Minibinder substitutions against a Nocardioides flavin reductase

The target was a flavin reductase from Nocardioides, possibly one domain of the full protein. Its site combined an arginine-bearing N-terminal helix, a strand running into a loop, a second helix with its adjoining loop, and a stretch containing aromatic residues near the C-terminus.

Target sequence: MYAARRFRDVLGRFASGVTVVTAISSDEPVGLTCQSFSSVSLDPPLVLFVPAKTSRAWPLIQRSGRFCVNLLAADQADVSNTMASRGTDKFADVKWTPAPQTGSPMLEGALAHLDCAIHAVHEAGDHYVVIGRVLDLVTDDDGDDDLEPLLFYRGKYRTTDQP

Starting binder, 84 residues: MKELAQKLYKIALASKNPKEFFNKMMEAVKKGEVDFFDVDYLFLSDGFFDHEPPGIYLSPETFKGILEKNDFKDLIEFLKKLAQ

Predicted starting complex, target first:
């Protein structure tokens, strides 16, 4: 059996992007930082993220029934830290606009936004696997090809410019 | 992890802000009194941080960066509940 320390150390070798999953719940923006994101299906268009059962943000997102996945850019580590915090007003210094179908926050400066409805929620030990149906995809197609992703590897934020 | 929470709570009560708490906690880590992997796990698994999933860990640098985004009152209340 794998000890939790060993498990987390080994899995930290799997580099990922970083996302912030946002929603509007009871007229207030909510969000959490999530690296556990993946595409799931092309038809229908499905994605997933994996919130902890202890997440403070997830119950609020679940009540709304909808969310936006924000793929973070390299200069957004501070946004990632803010959304991972327990702060009382995480959106005070974060600019956003409403997503086309759900109104969920699209964070300014992100690489892309996936506007989603909750499709399914599965229990998986101490987490949920949340399947989202993608209702719309938003990018800045007018020349933001030079934006680089925010990455996470072995407990640290990384960029594509790092050795 | 009640014993870990009690140790961290004492450190928090002796601290003025998240930065001071982090520094004192890391001194305890260097002395072998506290294991940073256990602290990181506590904050992630008990939901003080919303940085998913559980198969990751936070470096001390990343942990500090997130911790400093929090009101110190919230940190104290979190640790108080776990220490009881």
């Amino acid at each position: 059996m794998y000890a939790a320390r060993r498990f987390r150390d080994v899995l930290g070798r799997f580099a990922s992007g970083v996302t912030v999953v946002t929603a509007i719940s009871s007229d207030e923006p909510v969000g959490l930082t999530c690296q556990s994101f993946s595409s799931v299906s092309l038809d229908p268009p499905l994605v997933l993220f994996v919130p902890a059962k202890t997440s403070r943000a997830w119950p609020l997102i679940q009540r709304s029934g909808r969310f936006c996945v924000n793929l973070l850019a390299a200069d957004q580590a501070d946004v990632s830290n803010t959304m991972a915090s327990r702060g009382t007003d995480k959106f005070a210094d974060v600019k956003w606009t409403p997503a086309p179908q759900t109104g969920s926050p699209m964070l300014e400066g992100a690489l892309a936004h996936l506007d989603c409805a909750i499709h399914a929620v599965h229990e998986a030990g101490d987490h949920y696997v949340v399947i989202g149906r993608v209702l719309d995809l938003v990018t800045d197609d007018d020349g933001d090809d030079d934006l680089e992703p925010l990455l996470f590897y072995r407990g640290k934020y990384r960029t594509t410019d790092q050795p | 992890m009640k014993e870990l929470a009690q140790k961290l709570y004492k450190i928090a009560l002796a601290s003025k802000n998240p930065k001071e708490f982090f520094n004192k906690m890391m001194e305890a880590v260097k002395k072998g009194e506290v294991d940073f992997f256990d602290v990181d796990y506590l904050f992630l698994s008990d939901g003080f941080f919303d940085h998913e999933p559980p198969g990751i860990y936070l470096s001390p640098e990343t942990f500090k960066g997130i911790l400093e985004k929090n009101d110190f009152k919230d940190l104290i209340e979190f640790l108080k509940k776990l220490a009881q």

All structures and effects described here were computed, not measured. Each mutant was built on the incumbent, the best design so far, and compared with it. Substitutions always refer to the binder.

Predicted binding strength for F48D+T62W was far lower than for the starting design. Loop residue 48 traded packing on the target's R86 for a salt bridge with K90 and backbone hydrogen bonds. In helix 4, W62 reached the target's N81 and F152 but gave up threonine's hydrogen bond to the G155 backbone. The new contacts apparently did not repay the losses.

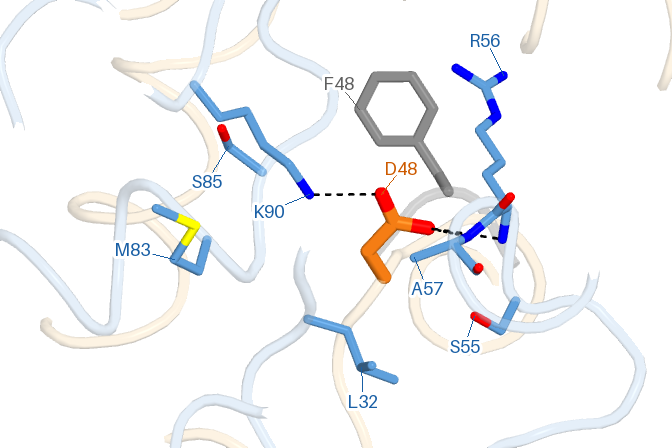
F48D near the target's R56, A57 and K90, with the old binder laid onto the new pose, the old side chain gray, the new one orange and target residues blue. Throughout, dashed lines are the polar contacts of just the one model drawn; the text follows the consensus of the predictions, so the two can differ.

For I56V, the model expected binding to hold. The shorter loop side chain still packed against the target's F152, suggesting that isoleucine's extra carbon added little.

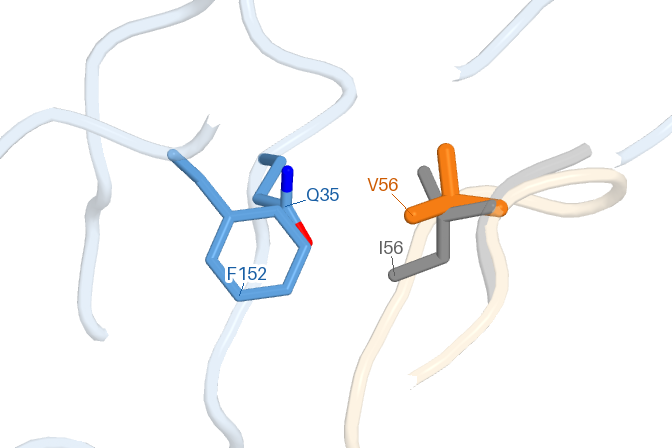
I56V with the target's Q35 and F152.

The modelled interface after F48Q+I66Y was much less stable. Q48 still lay against the target's R86, though without an aromatic face for the arginine. In helix 4, the bulkier Y66 kept the target's N81 and A84 but lost S85. Either change could have been responsible.

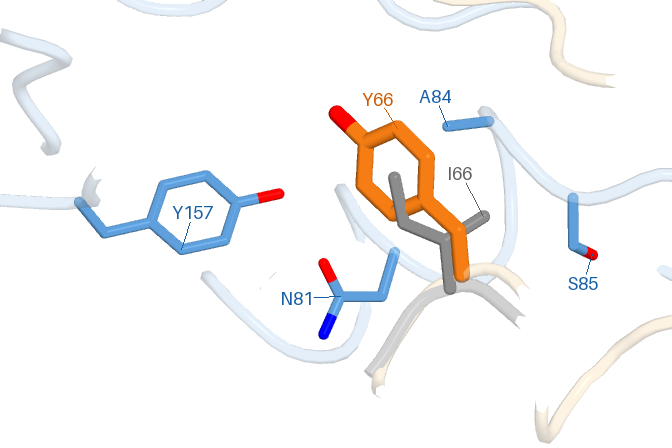
I66Y with the target's N81, A84 and S85.

The predicted binding outlook for F49W+Y57Q+I66M was neutral. Loop residue 49 still only grazed the target's A84, and M66 lost S85. Q57 kept the target's R8 but dropped tyrosine's contacts with D9, R154 and G155, a surprisingly cheap loss unless new contacts from the binder's F37 and D50 compensated.

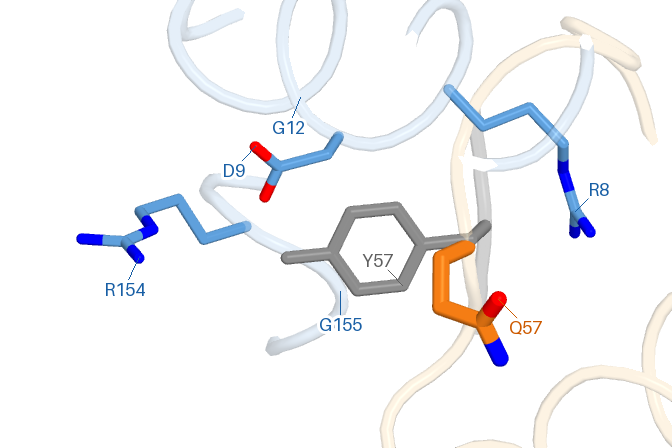
Y57Q with the target's R8, D9, R154 and G155.

Y41Q+T62Q seemed, by prediction, to bind more weakly than the incumbent. In helix 3, glutamine lost the tyrosine's packing on the target's R8. Q62 lay against the target's F152 and Y157 but, like tryptophan earlier, made no hydrogen bond to the G155 backbone.

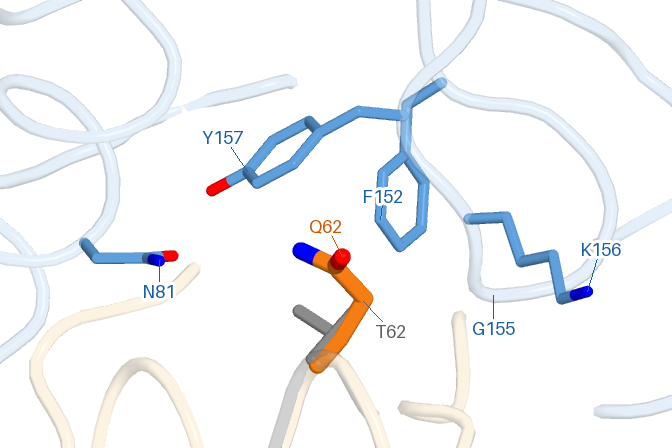
T62Q with the target's F152, G155 and Y157.

With P53H+G55I+I56H, binding was expected to stay about level. In the binder's loop, H53 stayed on the target's Q35, I55 packed against F7 and L11, and H56 added G12 and a hydrogen bond to Q35. There was room for larger side chains, but filling it brought no net benefit.

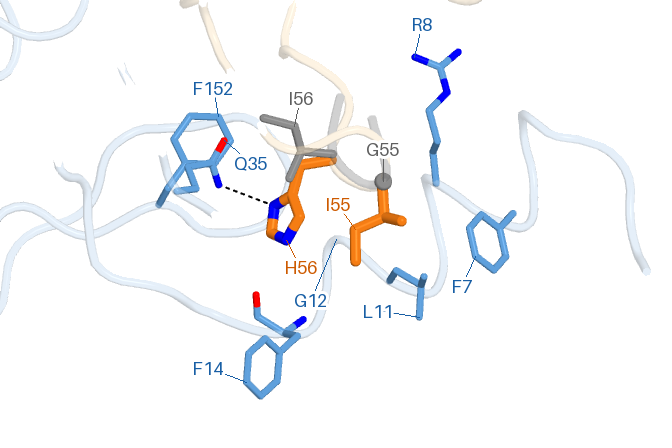
I56H and G55I with the target's F7, L11, G12, Q35 and F152.

K30E+H51F+E52S gave a more stable modelled interface and became the incumbent. Residue 30, in helix 2, had no steady target contact. F51 kept histidine's packing on the target's T33, A84 and F152 and added Y157, plausibly suiting this aromatic patch better. S52 lost glutamate's hydrogen bond to the target's H127 but preserved backbone pairing with T33 and Q35 and reached S36. No substitution could be credited alone.

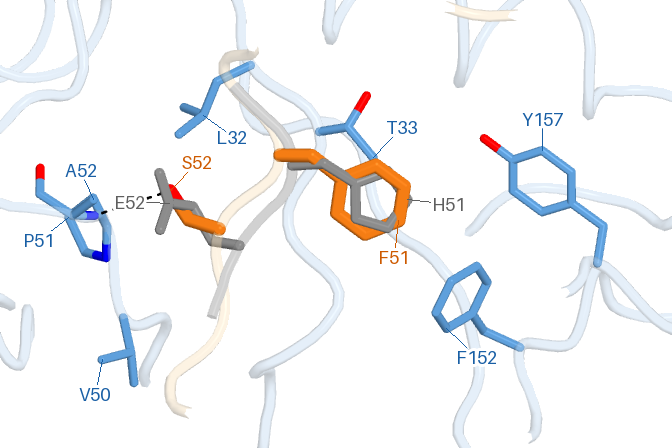
E52S and H51F with the target's T33, P51, F152 and Y157.

For Y41L+F49K+N70S, the computed binding outlook was negative. L41 lost its hold on the target's R8, while K49 brought a like charge near that arginine. Loop residue S70 kept the hydrogen bond to the target's R86 backbone and shifted its packing from S85 to R86, so the other substitutions looked the likelier culprits.

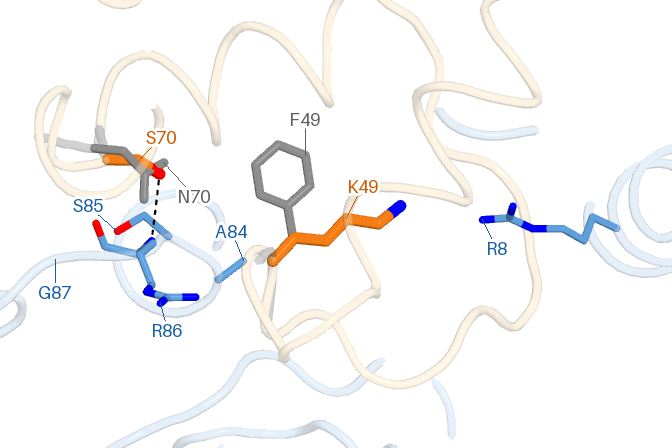
N70S and F49K with the target's R8, S85 and R86.

Predicted binding for D38I+F49R+K69R was far weaker than the incumbent's. Residue 38, in helix 3, remained peripheral. In helix 4, R69 kept the salt bridge to the target's D78 and added a hydrogen bond to T82. R49 again put positive charge beside the target's R8, making repulsion a plausible cause.

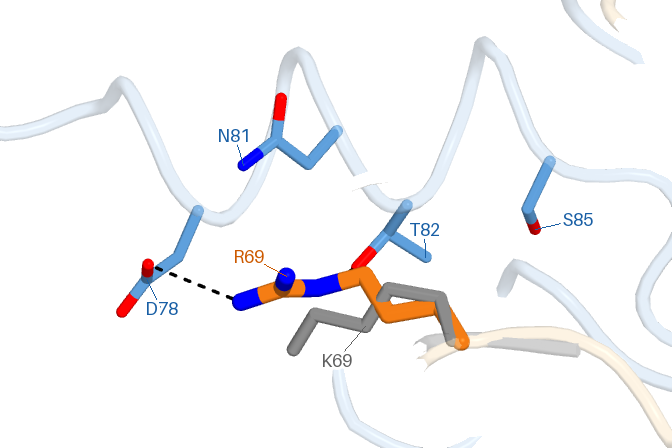
K69R with the target's D78, N81 and T82.

For F51Y+T62D, the model expected binding to fall sharply. Y51 lost the target's F152 and Y157, perhaps because its hydroxyl fitted poorly there. D62 hydrogen-bonded to the target's Y157 backbone instead of G155, and the binder's S59 stopped packing on G155.

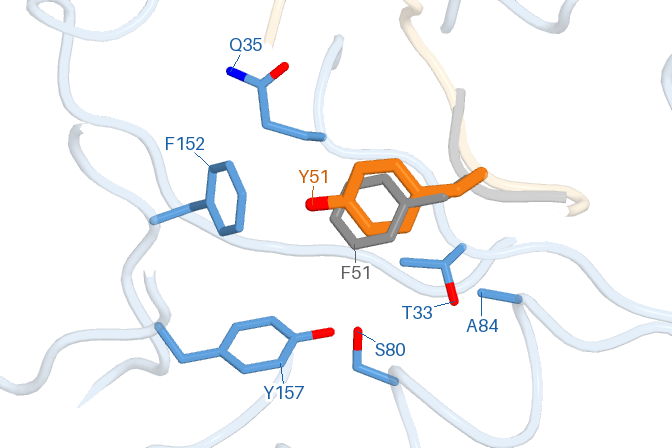
F51Y with the target's T33, Q35, F152 and Y157.

The interface after Y41E+G47L was predicted to be less stable. E41 scarcely reached the target's R8 despite its complementary charge. In the loop, L47 gained packing on the target's T54 but lost glycine's backbone hydrogen bond to R56, possibly through reduced flexibility.

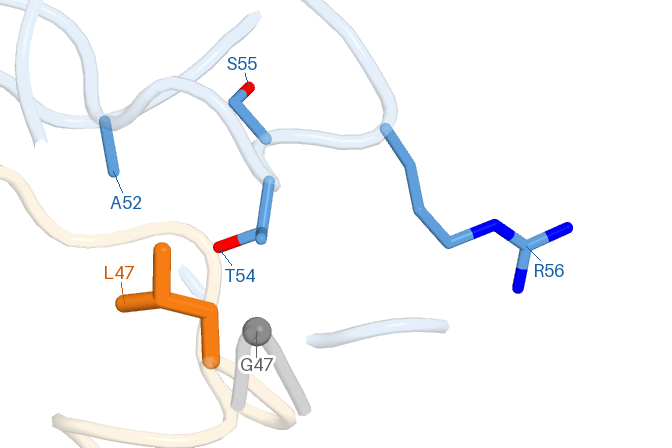
G47L with the target's T54, S55 and R56.

The modelled binding outlook for N70W was strongly negative. Tryptophan packed on the target's S85 and R86 but lost the hydrogen bond to the R86 backbone. The binder's G47, F48 and D74 also lost contact with R86, suggesting that the large ring disrupted the surrounding fit.

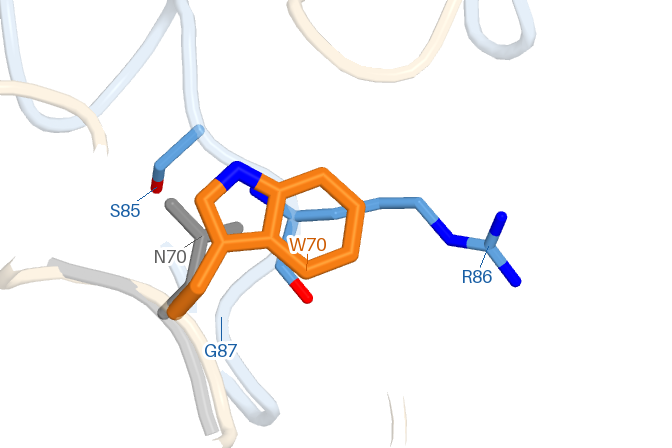
N70W with the target's S85, R86 and G87.

Predicted binding strength for I56S was higher, and it became the incumbent. Serine gave up packing on the target's Q35 and F152 while keeping the backbone hydrogen bond to R8. The binder's S52 and P54 gained contacts with the target's S36. The loop may have settled better, although the earlier valine and histidine mutants suggested no simple rule of size.

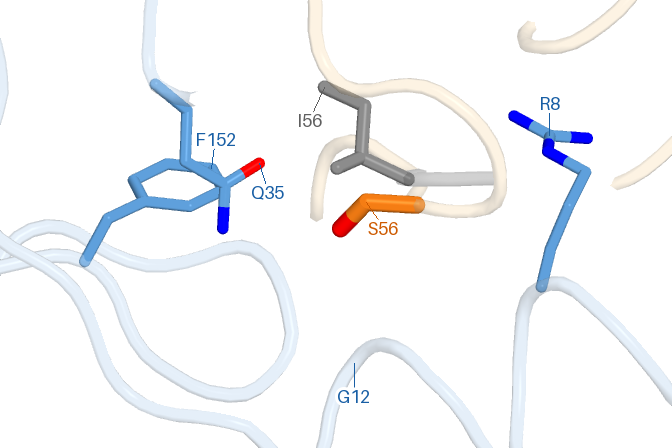
I56S with the target's R8, Q35 and F152.

With F37M+S52P+S56G, binding was expected to fall. In helix 3, M37 lost the packing on the target's R5. P52, lacking an amide hydrogen, lost backbone pairing with the target's T33 and S36, and the binder's D50 also came unpaired from T33. G56 lost its hydrogen bond to the target's R8. Broken backbone pairing probably contributed.

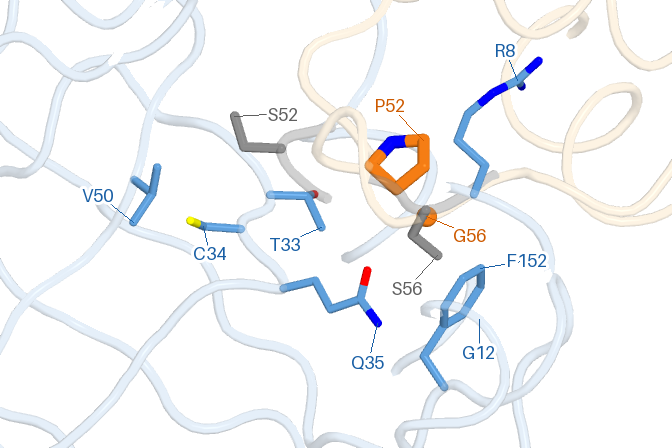
S52P and S56G with the target's R8, T33, C34 and Q35.

The computed interface after F37E+L58D+G65Q was less stable. E37 gained a salt bridge with the target's R5, and Q65, in helix 4, hydrogen-bonded to N81. Loop residue 58 remained marginal, while the binder's Y57 lost its hydrogen bond to the target's R154 backbone. These contacts did not clearly explain the decline.

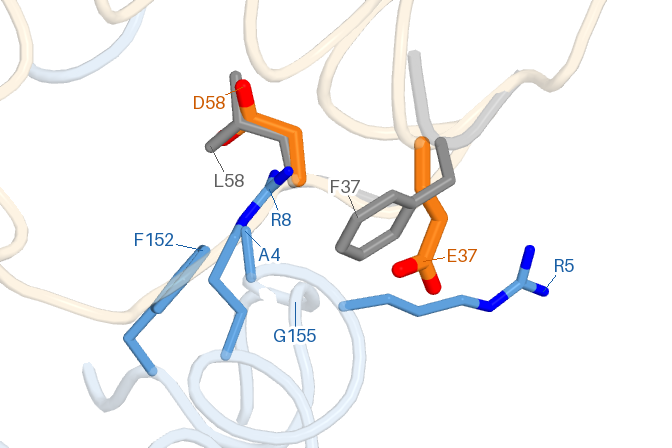
F37E and L58D with the target's R5, R8 and F152.

The predicted binding outlook for P53L+N70S was positive, and this mutant became the incumbent. L53 packed on the target's Q35 and F152, where proline had only brushed the surface. S70 kept the hydrogen bond to the target's R86 backbone, and the binder's F48 and D71 gained backbone hydrogen bonds with R86. Since N70S had also appeared in a weaker mutant, its own contribution remained uncertain.

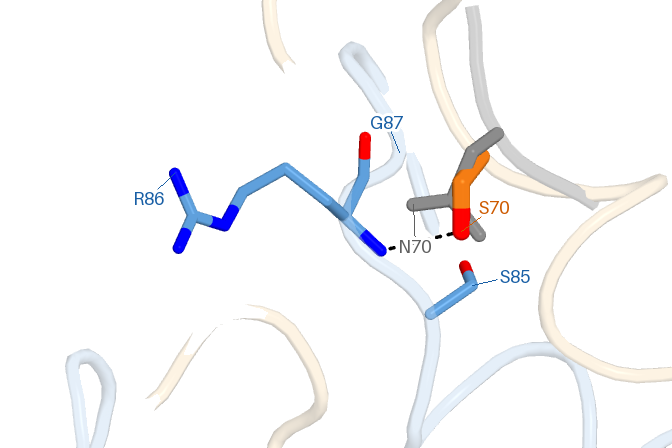
N70S with the target's S85, R86 and G87.

D35E+S70R was predicted to bind less strongly than the incumbent. The longer loop residue E35 lost the salt bridge to the target's R5. R70 still hydrogen-bonded to the target's R86 backbone, but the bonds from the binder's F48 and D71 disappeared, again hinting that bulk disturbed this corner.

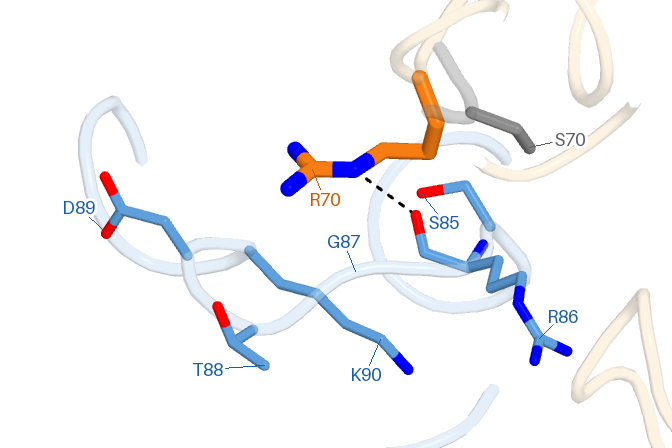
S70R with the target's S85, R86 and T88.

For L44Y, the model expected binding to hold. From helix 3, tyrosine packed against and hydrogen-bonded to the target's H127. The binder's S45 and S52 lost backbone hydrogen bonds to the target's T54 and S36, respectively, perhaps cancelling the gain.

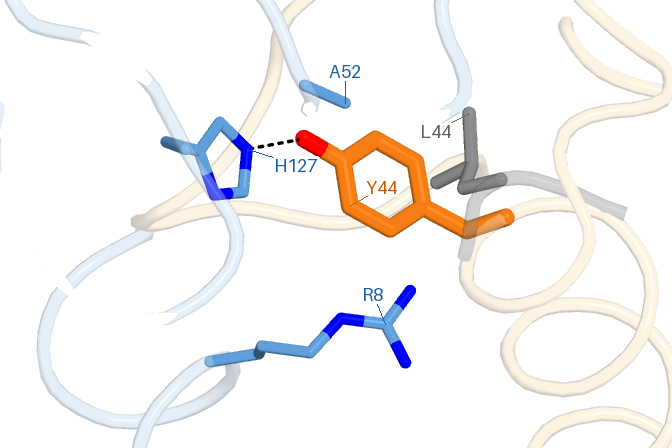
L44Y with the target's R8, A52 and H127.

The best design carried K30E+H51F+E52S+P53L+I56S+N70S. It had a confidently modelled interface and far better predicted binding than the start.

Final binder: MKELAQKLYKIALASKNPKEFFNKMMEAVEKGEVDFFDVDYLFLSDGFFDFSLPGSYLSPETFKGILEKSDFKDLIEFLKKLAQ

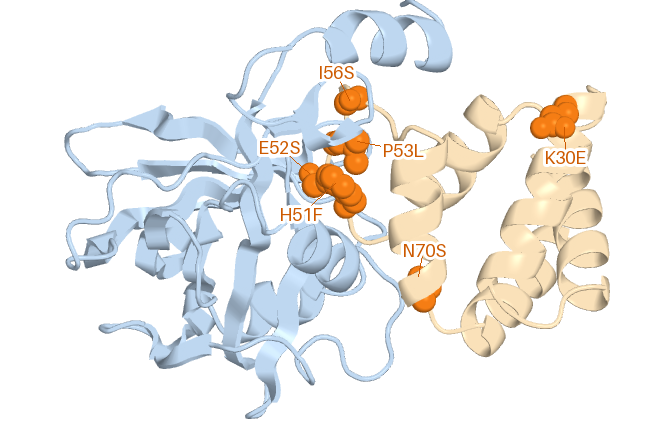
The final complex, with the target pale blue, the binder pale orange and side chains that differ from the start as orange spheres.

The predictions favored a binder loop whose D50 and S52 paired backbones with the target between T33 and S36. They favored hydrophobic F51 and L53 against the target's F152, with serine at binder position 56. Near the target's R86, they favored a small hydrogen-bonding residue at binder position 70, with G47 and F48 retained. The binder's T62 appeared suited to the target's G155 backbone, with I66 and K69 covering the helix from D78 to A84. Against the target's R5 and R8, the favored arrangement was acidic D35 and D40 alongside aromatic F37 and Y41.

In the binder, the predictions argued against bulk at 70, positive charge at 49, tyrosine at 51, proline at 52 and replacement of Y41 or T62. Apart from N70W, these warnings came from combined substitutions and remained inferences. Extra side-chain contacts often brought no predicted benefit, particularly when existing backbone hydrogen bonds were lost.